Varying an antibody Fv against a DUF1778 domain-containing protein

A lysine on a loop of the target, a DUF1778 domain-containing protein, stood out in an otherwise largely hydrophobic site. It offered a binder a positive charge, a long aliphatic stem and a backbone able to form hydrogen bonds. Every statement about binding here derives from a computed assessment of a predicted structure, and nothing was measured.

Target sequence: MRTTKATLAVERLKTRTGNTRYAAVSMPGDLFYLTDRSSGTAEKLCAPLPPDEFVAFVNAIAPPAPRKASKLDVAFEEKIRNAKR

Starting Fv: VH: EVQLVESGGGLVQPGGSLRLSCAASGFTLSKYAMNWVRQAPGKGLEWVGQIYKYQNVTTTHYAESVKGRFTISRDDSKNSLYLQMNSLKTEDTAVYYCARAPFNTFDGIDYWGQGTTVTVSS VL: DIVMTQTPLSLSVTPGQPASISCKSSQSLLEFPGVQSLNWVLQKPGQSPQRLIYEASKRDSGVPDRFSGSGSGTDFTLKISRVEAEDVGVYYCMQDLFLYTFGQGTKLEIK

Here is the predicted structure of the unmutated complex.
Amino acid sequence: MRTTKATLAVERLKTRTGNTRYAAVSMPGDLFYLTDRSSGTAEKLCAPLPPDEFVAFVNAIAPPAPRKASKLDVAFEEKIRNAKR
Amino acid sequence: EVQLVESGGGLVQPGGSLRLSCAASGFTLSKYAMNWVRQAPGKGLEWVGQIYKYQNVTTTHYAESVKGRFTISRDDSKNSLYLQMNSLKTEDTAVYYCARAPFNTFDGIDYWGQGTTVTVSS
Amino acid sequence: DIVMTQTPLSLSVTPGQPASISCKSSQSLLEFPGVQSLNWVLQKPGQSPQRLIYEASKRDSGVPDRFSGSGSGTDFTLKISRVEAEDVGVYYCMQDLFLYTFGQGTKLEIK
């Protein structure tokens, strides 16, 4: 699976909320918006956002309690960053 | 009955500031995306910006012509929307409308207020 | 920015005759299959704007069926099958796909 900041943020959101119906929709110009298909139609949850703003929006939804990042979390993020090169 | 009532318009000099208010009734404002739209005298409609909330996240967007000078905010306890306008220019002279998007979308406008007039003049 | 271009900018119609207004966007307004992000808005003299049509072809509540919207992609049309005196005003198309923009408006008058 091709992984981006946007897709990774949405996958974390699905996991922490238990809602597998979240999806990122990409648009021309490197823009994204979030949808929820729980009602049987795509419910749009934000206007289209640039990648960093989209990730910040998604990460703010139902945030987990604060805790230190694990070694695995840090290593995974490094792999994603390096793969983008 | 859904109502949107704008206020706070008036005469202001270039470089000045003004704060517009929009009182909402008949619906919970925080559950809807809200827009400001303006109309210069004798001209067409121009979208100014939007504010919306999903769960605990608030997001704003602005037209390029006002970005950095205007700020949209809201007060959920008063069911009110605000437009803070700074560094006003004569080109900002317009009737300003508060406008609501339909429920469960961030797109479109299904209700408009009556408008409030802002005049920026020396 | 998505530029919206309306034609004509002014229209003078005999009561009971049809009217047609064209709106073209600088890029496709298709969001999902079957979903066009195009609205039609009417501003009657001395009044606030009001929505007529959303999703290119869906009439808002209370809008008479003599109003119909059509089109897809970049080309959209508003038709009034029989113009009445109450239809005078300025008609705007509006895209709501990204950072809302309006057409220039079409002024409809009765001759």
């Amino acid at each position: 699976m091709r992984t981006t900041k946007a897709t990774l943020a949405v996958e974390r959101l699905k996991t922490r909320t238990g809602n597998t119906r979240y999806a990122a929709v990409s648009m021309p110009g490197d823009l994204f918006y979030l949808t929820d298909r729980s009602s049987g139609t795509a419910e749009k949850l934000c206007a289209p956002l640039p990648p960093d703003e989209f990730v910040a929006f998604v990460n703010a939804i139902a945030p987990p309690a604060p805790r230190k990042a694990s070694k695995l979390d840090v290593a995974f993020e490094e792999k994603i960053r390096n793969a983008k090169r | 009955e859904v109502q949107l009532v704008e206020s706070g318009g008036g005469l202001v000099q270039p470089g000045g500031s003004l704060r517009l208010s929009c009182a909402a009734s008949g619906f919970t404002l925080s559950k809807y995306a809200m827009n400001w739209v303006r109309q210069a005298p004798g001209k067409g409609l121009e979208w100014v910006g939007q504010i919306y909330k999903y769960q605990n996240v608030t997001t704003t967007h602005y037209a390029e012509s006002v970005k950095g000078r205007f700020t949209i905010s809201r007060d959920d306890s008063k069911n009110s929307l605000y437009l803070q306008m700074n560094s006003l220019k004569t080109e900002d002279t317009a009737v300003y409308y508060c406008a609501r998007a339909p429920f469960n979308t961030f797109d479109g406008i299904d209700y408009w207020g009556q408008g409030t007039t802002v005049t920026v003049s020396s | 920015d998505i530029v919206m271009t309306q034609t004509p900018l002014s229209l003078s119609v005999t009561p009971g005759q049809p009217a047609s207004i064209s709106c073209k966007s600088s890029q496709s307004l298709l969001e999902f299959p079957g979903v066009q992000s195009l609205n039609w808005v009417l501003q009657k003299p001395g009044q606030s704007p009001q929505r007529l049509i959303y999703e290119a072809s869906k009439r808002d509540s209370g809008v008479p069926d003599r109003f119909s919207g059509s089109g897809s992609g970049t080309d959209f049309t508003l038709k009034i099958s029989r113009v009445e005196a109450e239809d005078v005003g300025v008609y705007y198309c509006m895209q709501d796909l990204f950072l809302y923009t309006f057409g220039q408006g079409t002024k409809l008058e009765i001759k």

Binder residues carry HC or LC for the heavy or light chain, numbered sequentially along each; residues without a prefix belong to the target.

At the start, that lysine, K44, formed salt bridges with HC D107 and LC E31, while HC F106 lay along K44, L45 and C46. CDR-H2 reached from C46 and A47 to the target helix bearing F57 and A60. The light chain covered the strand residues V25, M27, L31 and Y33. Each round mutated the best design so far, called the parent sequence.

In round 1, the variant HC Y52M + HC V57Y + LC L97A showed a large loss of predicted affinity. In the parent sequence, HC Y52 had rested on C46 and A47 and hydrogen-bonded to the A47 backbone, HC V57 had fitted against F57, A60 and I61, and LC L97 had covered M27. Methionine lacks tyrosine's hydroxyl, but the variant could not be placed reliably, and no single mutation could be blamed.

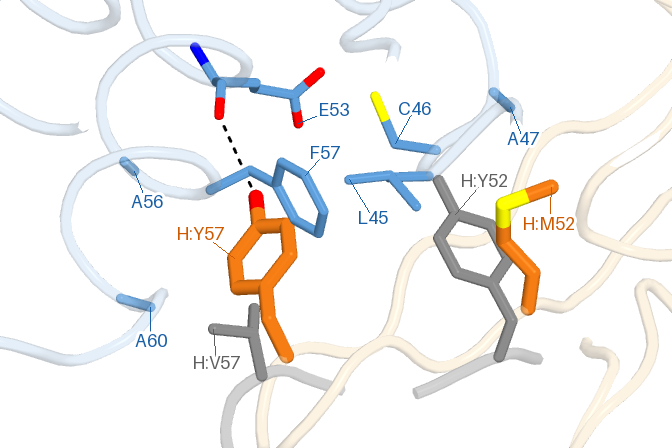
HC V57Y + HC Y52M near target C46, A47, F57 and A60, with old side chains gray, new ones orange and target residues blue. In every panel, a dashed line is a polar contact in that particular model; the discussion ignores those that don't recur across predictions.

In round 2, the binder took on HC N56I + HC V57L, and the result was far weaker predicted binding. HC N56 had hydrogen-bonded to the A60 backbone, which an isoleucine side chain cannot do, and leucine may have fitted the helix less well than valine. No dependable model of the complex emerged to confirm either idea.

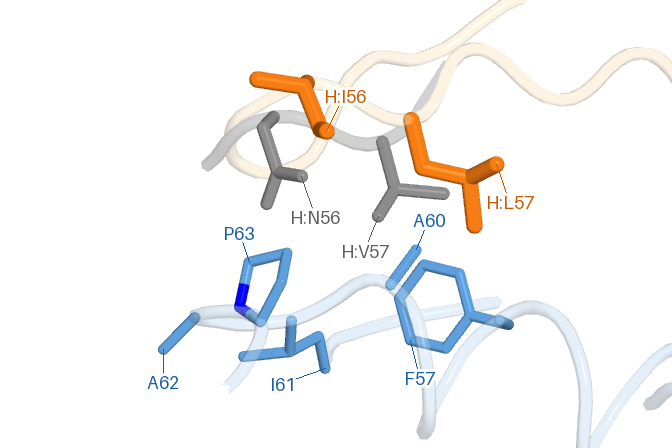
HC N56I + HC V57L beside target F57, A60 and I61.

Introduced in round 3, HC Y52M + HC V57Y + HC T59L severely compromised predicted affinity. HC T59 had only grazed F57, and the new binding geometry was uncertain. Since LC L97 was intact this time, suspicion fell on the CDR-H2 pair shared with round 1, though that pair was never tested alone.

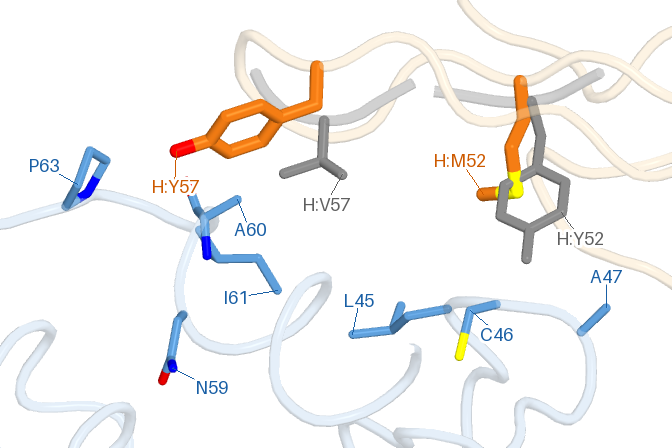
HC V57Y + HC Y52M laid onto the earlier design's pose, near target C46, A47, A60 and I61.

The round 4 variant, HC F106A + LC F98Y, lost predicted affinity. Alanine removed the CDR-H3 ring that had covered K44 through C46, while tyrosine added a hydroxyl where CDR-L3 had met the nonpolar L31 and P48. Either could have been costly, but the variant's contacts remained unresolved.

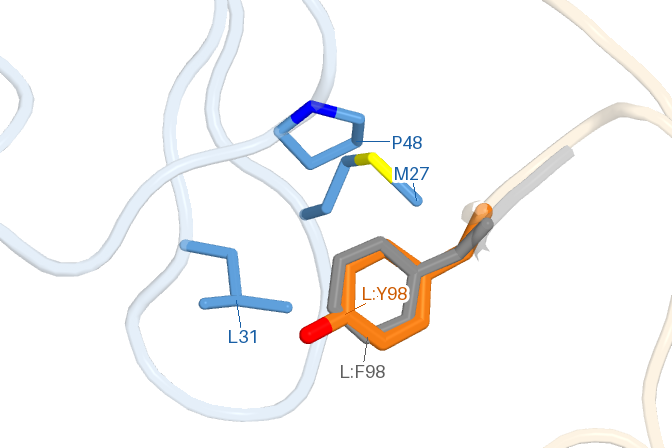
LC F98Y superimposed on the earlier design's pose, with target M27, L31 and P48.

When the binder took on LC E31D in round 5, predicted binding improved greatly. The shorter CDR-L1 acid kept the hydrogen bond to Y33, the packing against it and the salt bridge with K44. Elsewhere, HC N104 gained a backbone-to-backbone hydrogen bond with K44 and LC F98 reached M27, while HC D107 lost its salt bridge and LC F32 left Y33. Aspartate may have let the target loop settle better against CDR-H3. This variant became the parent sequence.

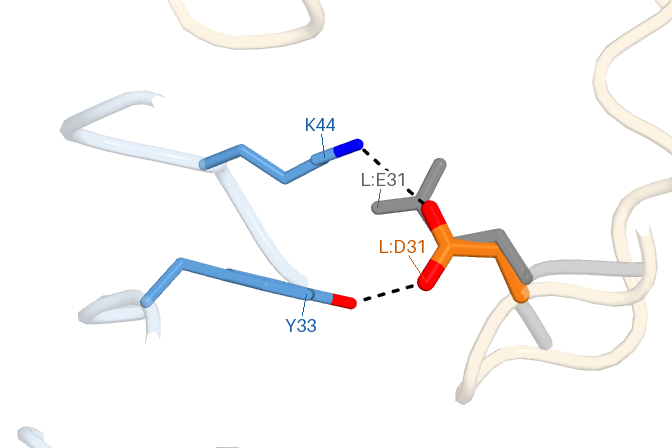
LC E31D with target Y33 and K44.

Introduced in round 6, HC Y52H + HC A101L gave a far lower predicted affinity. HC A101 had made no lasting target contact, whereas HC Y52 had held C46 and A47. Histidine may have been too short to reach the A47 backbone, or leucine may have disturbed CDR-H3; the model was too uncertain to say.

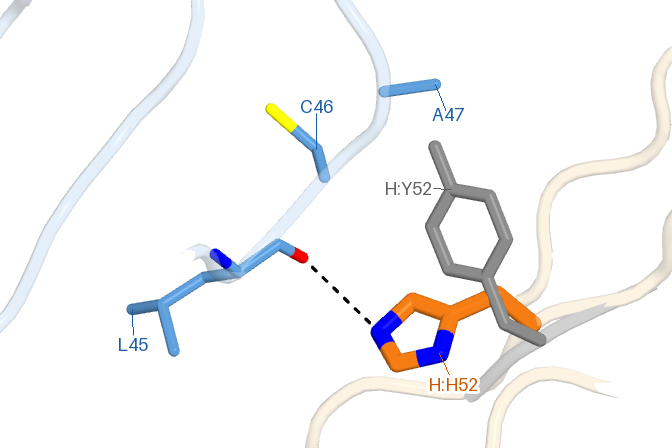
HC Y52H beside target L45, C46 and A47.

In round 7, the variant LC P33L showed a loss of predicted affinity. The CDR-L1 proline had only brushed Y33. Leucine reached A42, and LC F32 gained packing against Y33, T35 and A42, but LC D31 lost its hydrogen bond to Y33. In this setting, the added packing apparently did not repay the polar loss.

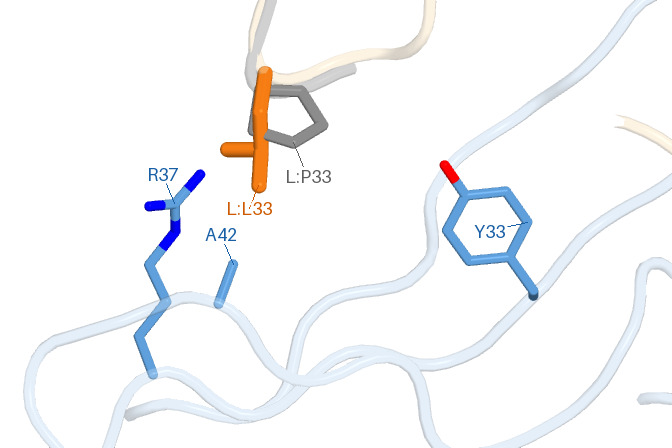
LC P33L among target Y33, R37 and A42.

Taking on LC F32L + LC L97Y in round 8 left the binder with much weaker predicted binding. Leucine only skimmed V25, where phenylalanine had packed. The new tyrosine still met M27, but LC F98 lost that residue and HC F106 lost L45, suggesting a disturbance that spread across both chains.

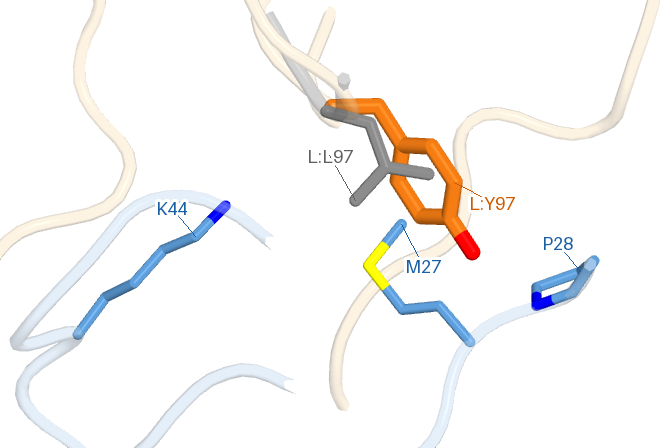
LC L97Y near target M27, P28 and K44.

Introduced in round 9, HC Y52G + HC Y54F + LC L97S sharply reduced predicted affinity. Glycine gave up C46 and A47, phenylalanine kept its packing but lost the hydrogen bond to Y22, and serine scarcely reached M27. The binder also shifted, losing the HC N104 bond to K44 and the LC F98 contact with M27. The cost of each mutation could not be separated.

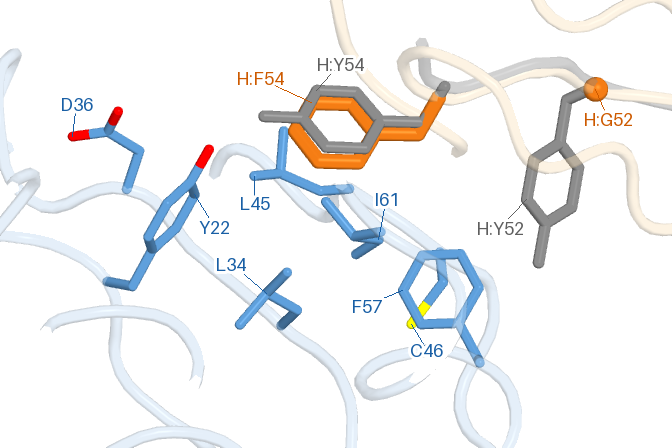
HC Y54F + HC Y52G with target Y22, L45, C46, F57 and I61.

The round 10 variant, LC F32P, lost predicted affinity. Proline kept V25 and added M27, and HC D107 regained its salt bridge, but the backbone bond between HC N104 and K44 disappeared. This reversed the exchange of round 5, suggesting that the backbone bond was worth more than that salt bridge.

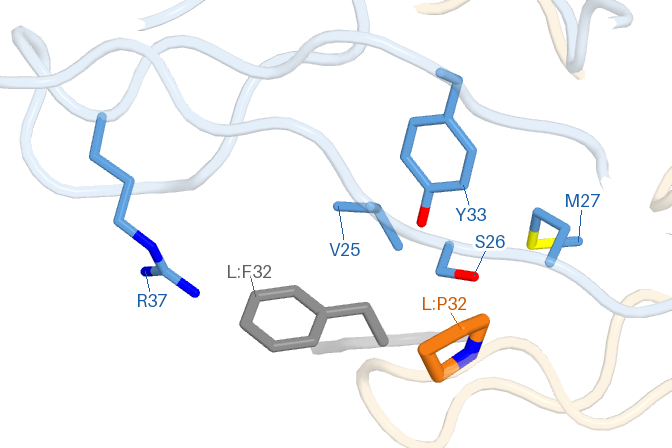
LC F32P beside target V25, M27 and Y33.

In round 11, the binder took on HC I109F + LC D96S, and predicted binding improved. Neither position, in CDR-H3 and CDR-L3 respectively, touched the target consistently before or after, so the contacts did not explain the gain. An effect on loop shape was one possibility. Both mutations entered the parent sequence.

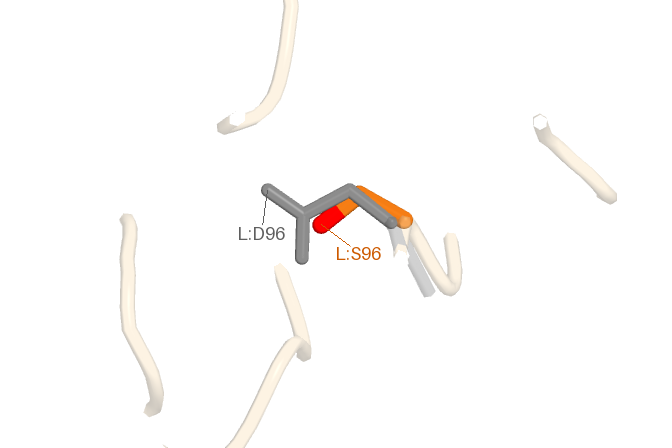
LC D96S, with no target residue close enough to be drawn.

Introduced in round 12, LC D31E + LC F32I + LC F98I gave a much poorer predicted affinity. Glutamate kept the K44 salt bridge but lost the Y33 hydrogen bond. LC I32 let go of V25, and LC I98 retained L31 but not M27 or P28. The smaller, branched side chains probably covered this face less well than the rings had.

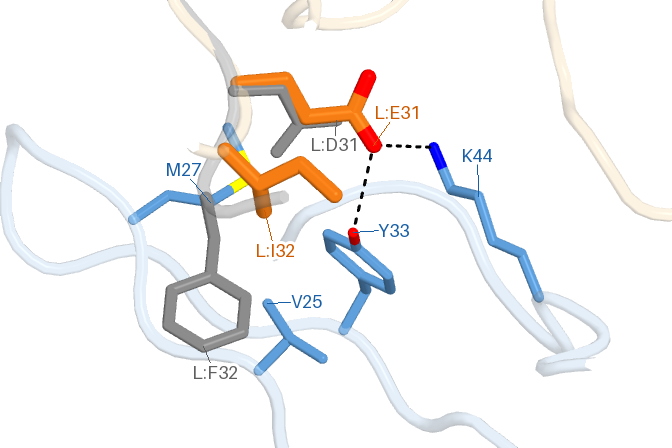
LC D31E + LC F32I near target V25, Y33 and K44, with the old binder laid onto the new pose.

In round 13, the variant LC F98M came out about level in predicted affinity. Methionine kept M27 and P28 while giving up L31, suggesting that a long, flexible hydrophobic side chain could stand in for the ring. The mutation was not carried forward.

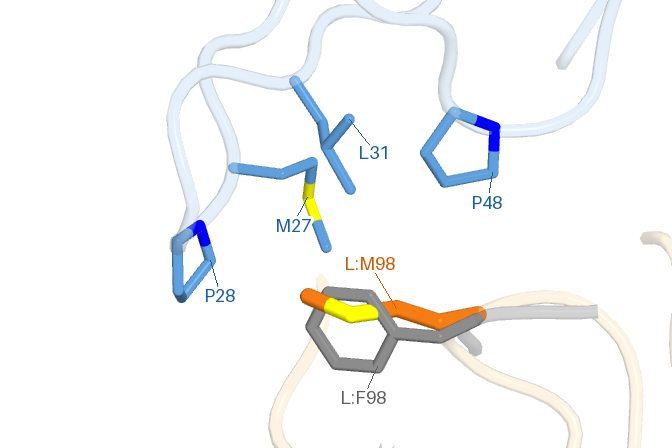
LC F98M with target M27, P28, L31 and P48.

When the binder took on HC T105W + HC F106V in round 14, predicted binding fell steeply. Threonine had hardly reached K44; tryptophan spread from K44 to A47 and hydrogen-bonded to the K44 backbone. However, valine lost the packing of HC F106, HC F103 left L45, and HC N104 lost both E43 and its backbone bond to K44. The new contacts seemingly displaced more valuable ones.

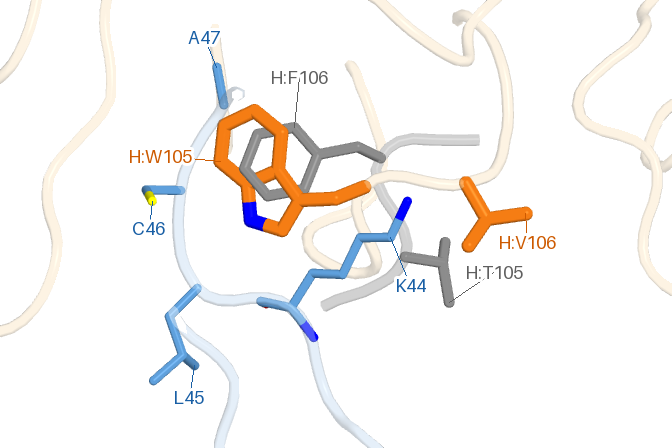
HC T105W + HC F106V along target K44, L45, C46 and A47.

Introduced in round 15, LC F32P + LC P33L + LC K58N improved predicted affinity. LC P32 met V25 and M27, LC L33 lay against Y33, A42 and K44, and HC Y52 regained packing on A47. Each CDR-L1 mutation had been unfavorable alone, but here the hydrogen bonds lost in rounds 7 and 10 survived. Moving the proline back one place may have suited the loop, although LC K58N, out of contact in CDR-L2, or the round 11 mutations could have contributed. This variant became the parent sequence.

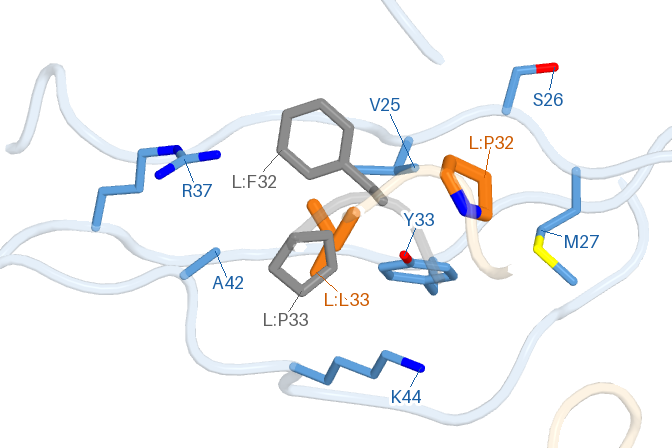
LC F32P + LC P33L among target V25, M27, Y33, A42 and K44.

The round 16 variant, HC Q55N + HC T59S + HC F103Y, left predicted affinity about the same. Asparagine settled against I61, serine grazed F57 as threonine had, and tyrosine lost L45. HC Y54 gained packing on Y22 and HC N104 a hydrogen bond to E43, while LC L33 left K44. These changes appeared to cancel, and the parent sequence stayed.

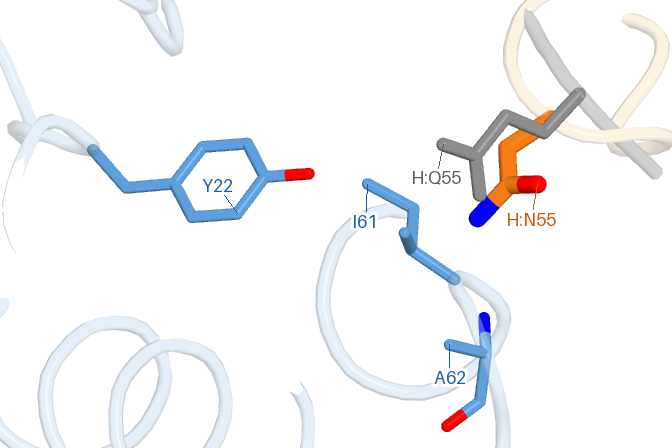
HC Q55N near target Y22, I61 and A62.

Taking on HC N56V in round 17 made no appreciable difference to predicted binding. By then the asparagine no longer held the A60 backbone, and valine only brushed A60, so there was probably little to lose. The mutation was not kept.

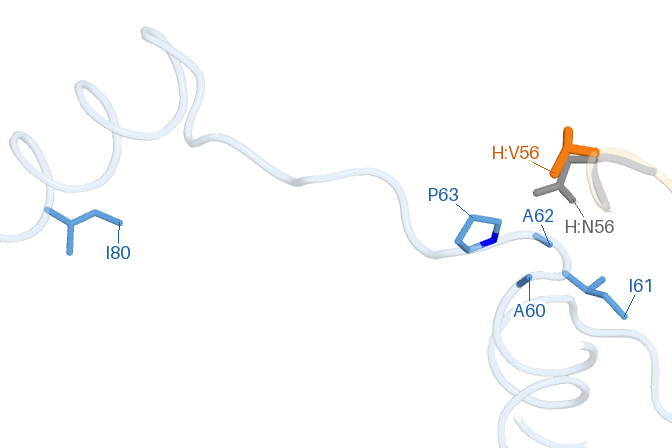
HC N56V beside target A60, I61, A62 and P63.

The best design overall was that of round 15, carrying HC I109F + LC E31D + LC F32P + LC P33L + LC K58N + LC D96S. Its predicted binding was far better than that of the start, and its interface was modelled with confidence.

Final Fv: VH: EVQLVESGGGLVQPGGSLRLSCAASGFTLSKYAMNWVRQAPGKGLEWVGQIYKYQNVTTTHYAESVKGRFTISRDDSKNSLYLQMNSLKTEDTAVYYCARAPFNTFDGFDYWGQGTTVTVSS VL: DIVMTQTPLSLSVTPGQPASISCKSSQSLLDPLGVQSLNWVLQKPGQSPQRLIYEASNRDSGVPDRFSGSGSGTDFTLKISRVEAEDVGVYYCMQSLFLYTFGQGTKLEIK

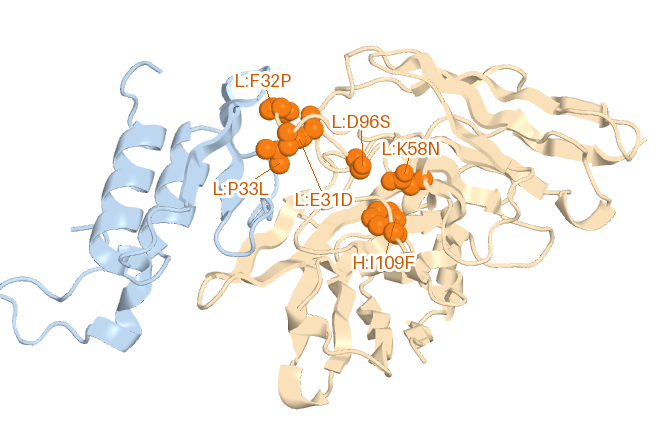
The whole final complex, with the target pale blue, the binder pale orange and side chains that differ from the start as orange spheres.

The predictions favored a binder that engaged K44 in several ways: a short acid at LC 31 that also bonded to Y33, a backbone hydrogen bond from HC N104, and phenylalanine at HC 106 lying along the loop. In CDR-H2 they favored keeping tyrosines at HC 52 and HC 54, bonded to the A47 backbone and to Y22, and a compact valine at HC 57 against the helix. These heavy-chain side chains were only ever mutated alongside others, so their individual importance remained an inference.

Across V25, M27 and Y33, the predictions favored hydrophobic cover: proline at LC 32 together with leucine at LC 33, leucine at LC 97, and phenylalanine or methionine at LC 98. HC 55, HC 56, HC 59 and HC 103 tolerated modest changes in the final background. The changes to avoid were combinations that shrank the central aromatic residues or enlarged HC V57, and any extra packing that cost the hydrogen bond from LC D31 to Y33 or from HC N104 to K44.